# Side-chain changes in a minibinder designed against HspQ

The target was the heat shock protein HspQ from Pseudomonadota. The binding site took in its N-terminal loop, neighboring strands and a helical stretch.

Target sequence: MLAPAPTASFRLGQIVRHKEHGYRGVVYDVDPAYQGSDAWLERNVGEAAPTRAAPWYYVIVDEEDAETYVPEQHLEADDSGEPVWHPELDELFHELRDGVYVPRQLAN

Starting binder, 76 residues: GKKYELVPANPEFQEEAAKVQKELKKLLEEILKKIPDSDKEGKADAYDAYFELFREHLALLRKKFGVSQYEAIEIQ

In silico complex, binder last:
């Protein structure tokens, strides 16, 4: 008896763009479903957001020292090929390869 | 577009994250008992603090293990 694995539209290291706000960024982690409060969702995304069961992405924002937590339905792929700048980029990824940032592998 | 299956990236990461989450949820429950049901803002603040603390711990685990919570494996 196996439950289906969660399905995501974006991979780690993928460059994305916010459909409404227009900023670009890089996905560096993902929750299979929304993990915040009802109040946070209402204040930041809207009360009628039916996206709790879809993935939510942690995104570092291009050219800003900022991070966002964004539902899958508010993102789209950015296929421009342009790199992203963010202060934490090099700690999270070691190179841009074929339009996708490659996550670092760190072990003790 | 392409679709990806989310698979836990490292069992030890998941195990440590689960332990921290369980402890943080216990603390959250204790705090919530002290907040009146009519104080919706206070309850929301408690949940937000819990989420923020858990996210901070996930950041430490990402550095420790060198991976994120999940790998995204392409499916057709």
């Amino acid at each position: 008896m196996l439950a289906p694995a969660p399905t995501a539209s974006f991979r780690l290291g993928q460059i994305v763009r916010h459909k409404e706000h227009g900023y670009r960024g890089v996905v560096y982690d993902v929750d299979p479903a929304y993990q915040g409060s009802d109040a946070w969702l209402e204040r930041n995304v809207g009360e009628a957001a039916p996206t709790r069961a879809a993935p939510w992405y942690y995104v570092i924002v291009d050219e800003e020292d900022a991070e966002t937590y964004v539902p899958e339905q508010h993102l789209e792929a950015d296929d421009s090929g342009e790199p992203v700048w963010h202060p934490e980029l090099d700690e999270l990824f070691h190179e841009l390869r074929d339009g996708v940032y490659v996550p670092r592998q760190l072990a003790n | 577009g392409k679709k990806y299956e989310l698979v836990p990236a490292n069992p030890e990461f998941q195990e440590e994250a689960a332990k921290v989450q369980k402890e943080l949820k216990k603390l959250l429950e204790e705090i919530l008992k002290k907040i009146p049901d009519s104080d919706k803002e206070g309850k929301a603040d408690a949940y937000d603090a819990y989420f923020e603390l858990f996210r901070e711990h996930l950041a430490l685990l990402r550095k420790k293990f060198g991976v994120s919570q999940y790998e995204a494996i392409e499916i057709q």

Nothing was tested at the bench; all structures and effects on binding came from computation. Each trial made one change to the reference, meaning the best design up to that point, which was initially the starting binder.

## Trial 1: Tyr4Asp

With Tyr4Asp installed, the design was predicted to be a far inferior binder. Tyr4, in the binder's first strand, had formed a backbone hydrogen bond with target Ala8 and lain against Ala8, Ser9, Phe10 and Arg11. The variant could not be placed reliably on the target. A short, charged side chain probably could not cover this stretch as the ring had.

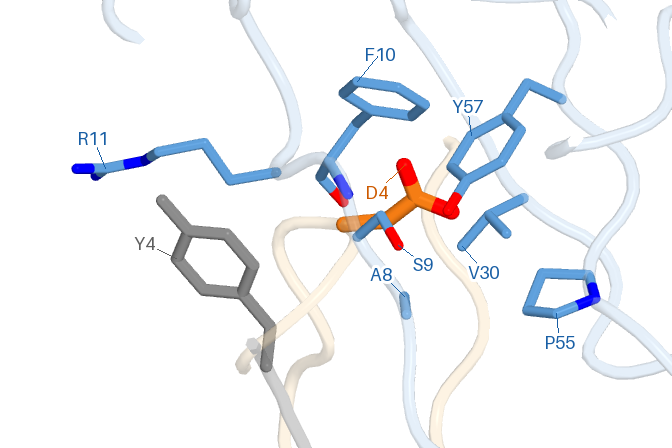
Tyr4Asp overlaid on the earlier pose near target Ala8 to Arg11, with the old side chain gray, the new one orange and target residues blue. Here and below, any dashes link polar atoms that lie close in one sampled model; only those that persist from model to model count as bonds in the text.

## Trial 2: Ala44Arg

The Ala44Arg variant was predicted to bind about as well as the reference. Ala44, in the binder's second helix, had only grazed target Ala39. Arginine rested against Ala39 and formed a salt bridge with target Glu42. Elsewhere, binder Gln21 and Arg62 gained contacts, while Tyr4 lost some packing. Exposed salt bridges often yield little, since water already solvates both charges well.

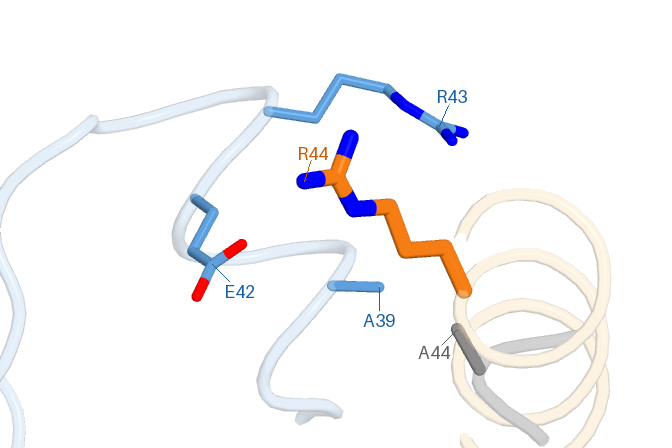
Ala44Arg with target Ala39, Glu42 and Arg43.

## Trial 3: Ser68Ile

With Ser68Ile, predicted binding weakened. Ser68, in a binder loop, had hydrogen-bonded to the backbone of target Tyr28 and sat against Asp29. No dependable binding mode emerged for the variant. Isoleucine lacks the hydroxyl, and its bulk may have crowded this polar spot.

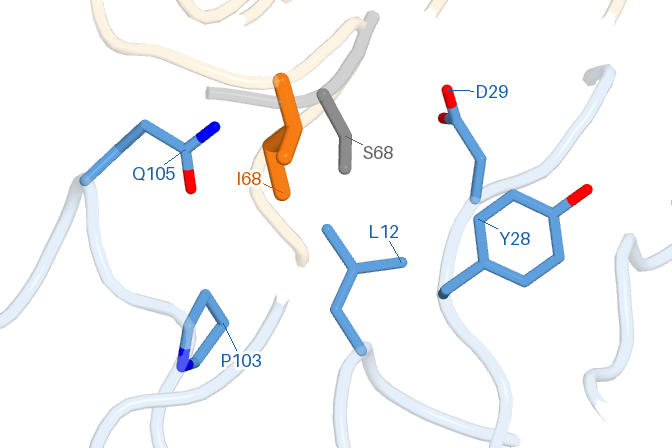
Ser68Ile with target Leu12, Tyr28 and Asp29.

## Trial 4: Lys3His

With Lys3His installed, the design was modelled as an equivalent binder. Lys3, in the binder's N-terminal loop, had leaned on target Thr7 and hydrogen-bonded to Ser9. Histidine merely brushed Ala8 and Ser9, suggesting that the lysine's contacts had contributed little.

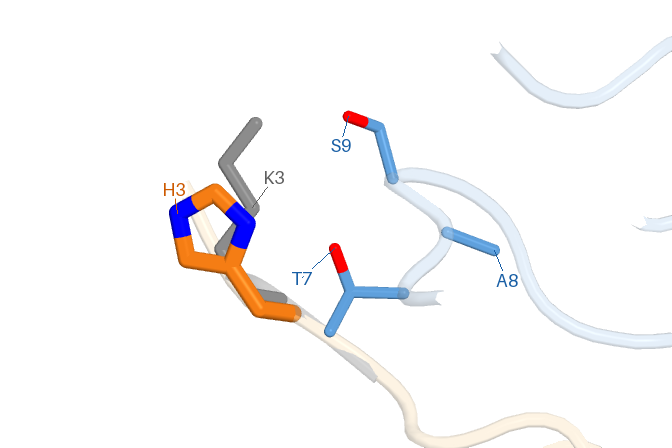
Lys3His with target Thr7, Ala8 and Ser9.

## Trial 5: Arg62Lys

The Arg62Lys variant was expected to bind far less avidly than the reference. Arg62, in the binder's second helix, had lain against target Tyr28 and formed a salt bridge with Asp29. With lysine, the complex was poorly defined. Positive charge alone was apparently insufficient: arginine reaches farther, and its flat guanidinium group can engage a ring and a carboxylate together.

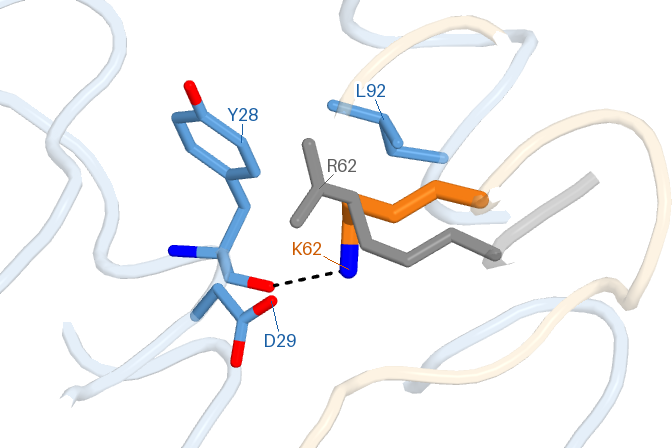
Arg62Lys with target Tyr28 and Asp29.

## Trial 6: Ser68Asp

With Ser68Asp, predicted binding weakened sharply. Binder Ser68 had met the backbone of target Tyr28 and touched Asp29, whereas the variant found no convincing placement. Like isoleucine, aspartate cannot replace the hydroxyl as a hydrogen-bond donor. Repulsion from Asp29 may explain the larger penalty.

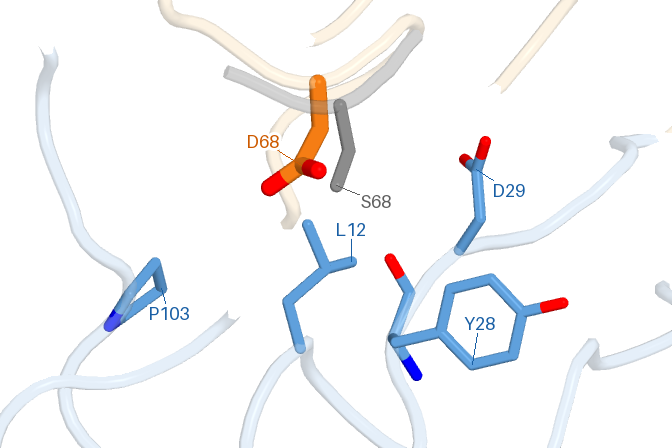
Ser68Asp with target Tyr28 and Asp29.

## Trial 7: Lys3Arg

With Lys3Arg installed, the design was predicted to be an equivalent binder. Where binder Lys3 had reached target Thr7 and Ser9, arginine hydrogen-bonded to both, touched Ala8 and formed a salt bridge with Glu72. Binder Tyr4 lost its packing against Ala8. Since neither sparser nor richer contacts mattered, position 3 appeared peripheral.

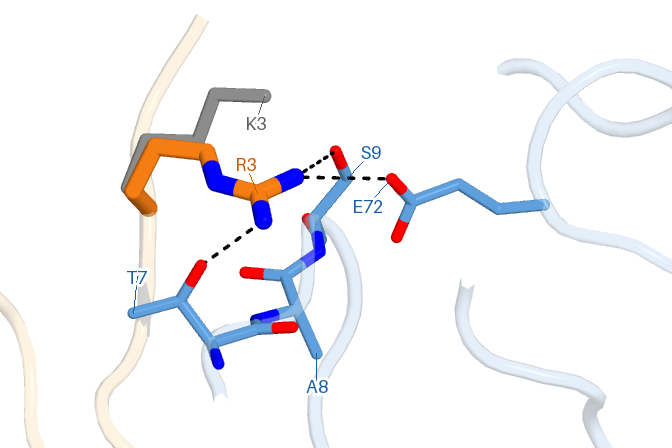
Lys3Arg with target Thr7, Ala8, Ser9 and Glu72.

## Trial 8: Asp48Met

The Asp48Met variant was predicted to bind about as well as the reference. Asp48, in the binder's second helix, had made a hydrogen bond to target Ser37 and a salt bridge with Arg43. Methionine gave up both and only skimmed Trp40. Those polar interactions therefore seemed dispensable.

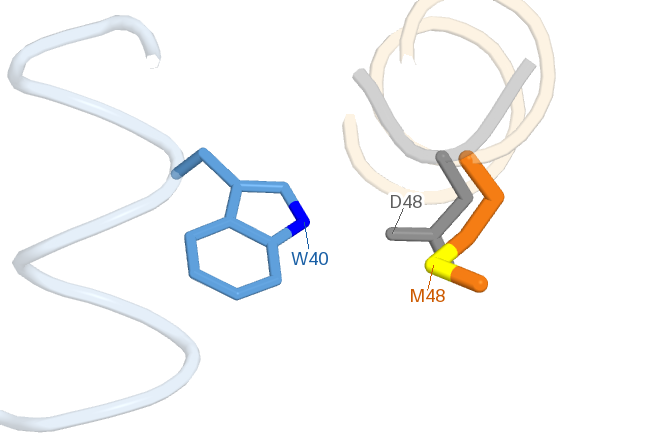
Asp48Met near target Trp40, with the old binder overlaid on the new pose.

## Trial 9: Tyr4Lys

With Tyr4Lys, predicted binding weakened sharply. The contacts of binder Tyr4 along target Ala8 to Arg11 gave way to an uncertain binding mode. Both charges had now fared poorly here, pointing to loss of the ring as the likely common cause.

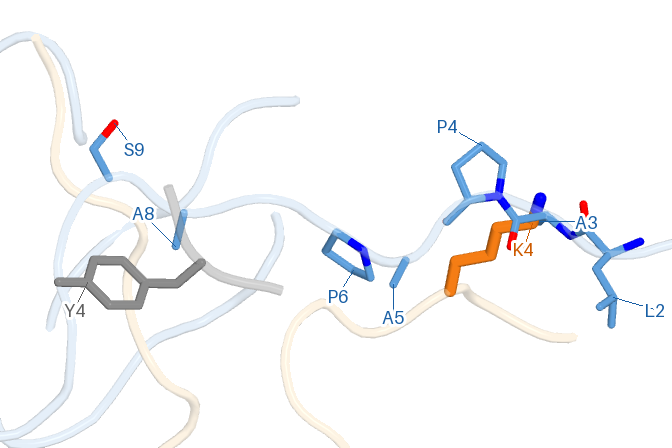
Tyr4Lys overlaid on the earlier pose near target Pro6, Ala8 and Ser9.

## Trial 10: Tyr4Gln

With Tyr4Gln installed, the design was modelled as an inferior binder. Again, no reliable arrangement replaced that of binder Tyr4 against target Ala8 to Arg11. Neutral glutamine cost less than either charged residue, but presumably still lacked the ring's broad, flat surface.

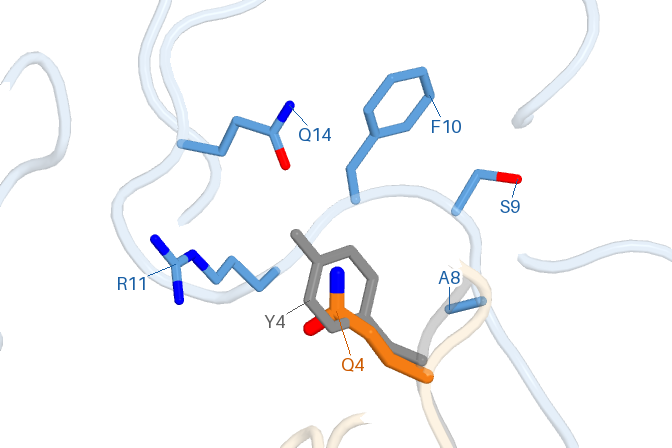
Tyr4Gln with target Ala8, Ser9, Phe10 and Arg11.

## Trial 11: Arg55Lys

The Arg55Lys variant was expected to bind more avidly than the reference. Arg55, in the binder's second helix, had rested on target Tyr58, whereas lysine kept no consistent contact with the target. The contacts did not explain the gain. This variant became the reference.

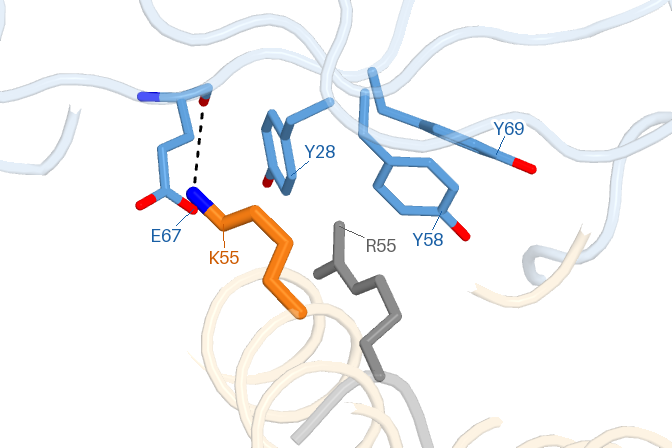
Arg55Lys with target Tyr28, Tyr58, Glu67 and Tyr69.

## Trial 12: Tyr47Glu

With Tyr47Glu, predicted binding improved. Tyr47, in the binder's second helix, had touched target Ala39; glutamate lay against Ser37 instead. Binder Leu6 gained contact with target Pro6, and binder Phe51 moved from target Trp40 to Gln35, while binder Ile75 left target Thr7. The benefit may have come from this wider resettling rather than from any single interaction. The change was carried forward with Arg55Lys.

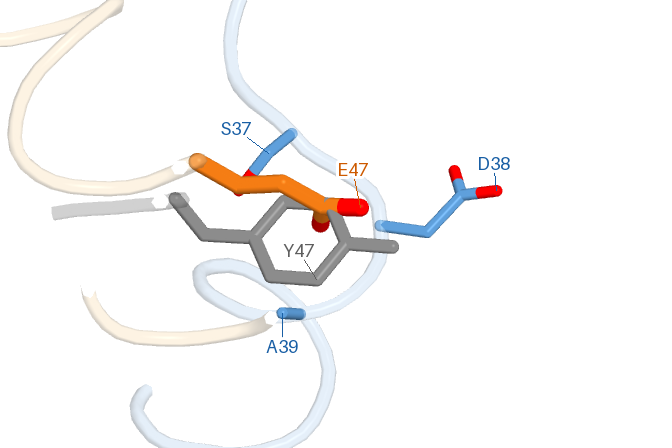
Tyr47Glu near target Ser37, Asp38 and Ala39, with the old binder overlaid on the new pose.

## Trial 13: Asp48Ile

With Asp48Ile installed, the design was predicted to be a far superior binder. Binder Asp48 had paired with target Arg43; isoleucine nestled against Ala39, Trp40 and Arg43. Binder Glu41 took up a salt bridge with Arg43, and binder Glu47 exchanged its packing against Ser37 for a backbone hydrogen bond to it and contact with Ala39.

A compact, branched side chain plausibly fitted this largely nonpolar patch. Methionine had brought no gain, but it was tried before Arg55Lys+Tyr47Glu, so shape and background could not be separated. This variant became the reference.

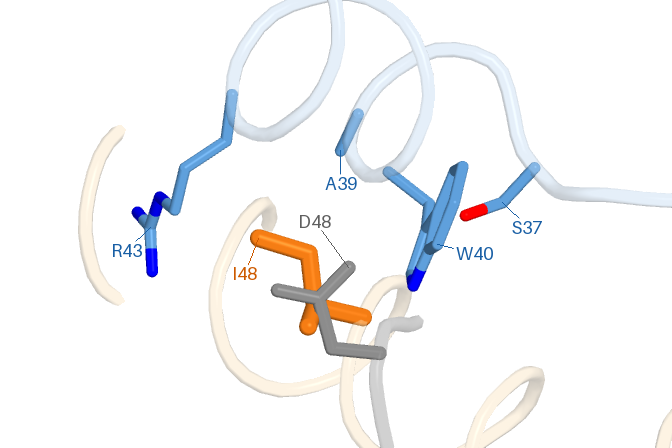
Asp48Ile with target Ser37, Ala39, Trp40 and Arg43.

## Trial 14: Tyr4Asp

The Tyr4Asp variant was expected to bind far less avidly than the updated reference. Binder Tyr4 had kept its backbone bond to target Ala8 and its packing along Ser9 to Arg11, and with aspartate the placement was again unresolved. The gains in the helix evidently did not make the ring expendable.

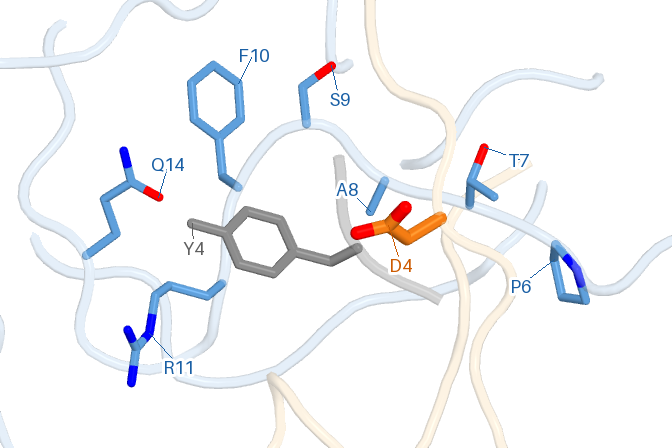
Tyr4Asp overlaid on the earlier pose near target Ala8, Ser9, Phe10 and Arg11.

## Trial 15: Lys55Phe

With Lys55Phe, predicted binding weakened. In the current reference, binder Lys55 lay against target Tyr58, as did the phenylalanine. Binder Tyr4 regained packing against target Ala8, but binder Glu5 lost target Ala5, and binder Glu52 lost its hydrogen bond and packing with target Trp40. The rigid ring may have disturbed neighboring contacts without improving its own.

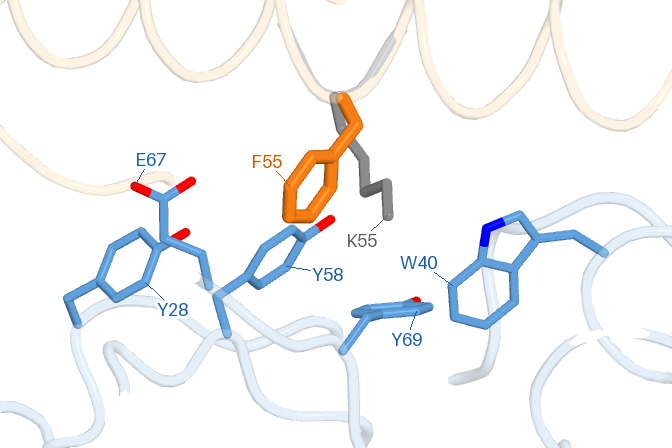
Lys55Phe with target Trp40, Tyr58 and Tyr69.

## Trial 16: Glu41Gln

With Glu41Gln installed, the design was modelled as an equivalent binder. Glu41, in the binder's second helix, had formed a salt bridge with target Arg43, which glutamine scarcely reached. That bridge seemed to add little, perhaps because binder Asp45 also paired with Arg43. The reference was retained.

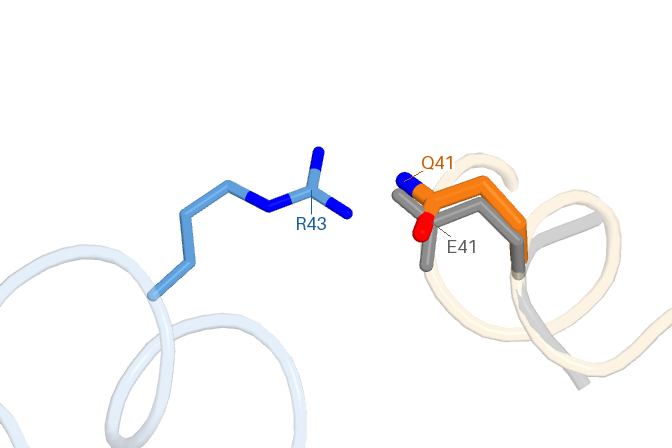
Glu41Gln with target Arg43.

## The final design

The best design carried Tyr47Glu+Asp48Ile+Arg55Lys. It was predicted to bind far better than the starting binder, with a confidently modelled interface.

Final sequence: GKKYELVPANPEFQEEAAKVQKELKKLLEEILKKIPDSDKEGKADAEIAYFELFKEHLALLRKKFGVSQYEAIEIQ

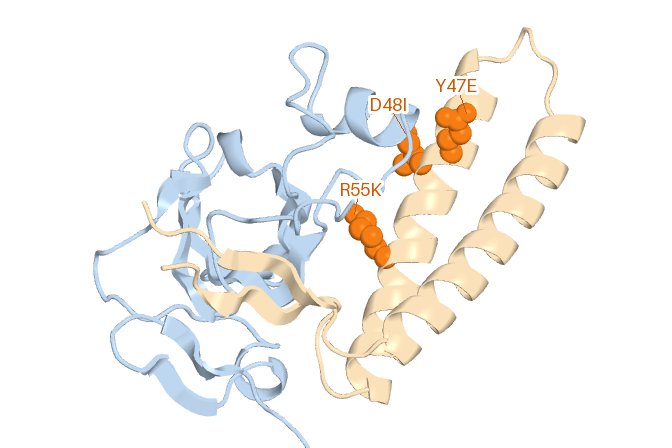
The final complex, with the target pale blue, the binder pale orange and side chains that differ from the start as orange spheres.

## What the predictions favor against HspQ

Along the target's N-terminal loop, the predictions favored a binder strand paired through the backbone at positions 4 and 6, with tyrosine at 4 covering target Ser9 to Arg11. Around target Tyr28 and Asp29, they favored arginine at binder position 62 and the small hydroxyl side chain of serine at 68. Against target Ala39, Trp40 and Arg43, they favored nonpolar, branched isoleucine at 48, with glutamate at 47. At 55, lysine was preferred to arginine or phenylalanine. Binder Leu6, Phe51, Gln69 and Tyr70 also lined the interface but were never varied.

The predictions argued against replacing the ring at 4 with polar or charged side chains, substituting lysine at 62, or placing bulk or negative charge at 68. Salt bridges added at 3 and 44, or removed at 41, left predicted binding essentially unchanged, so extra contacts alone were a poor guide to a better design.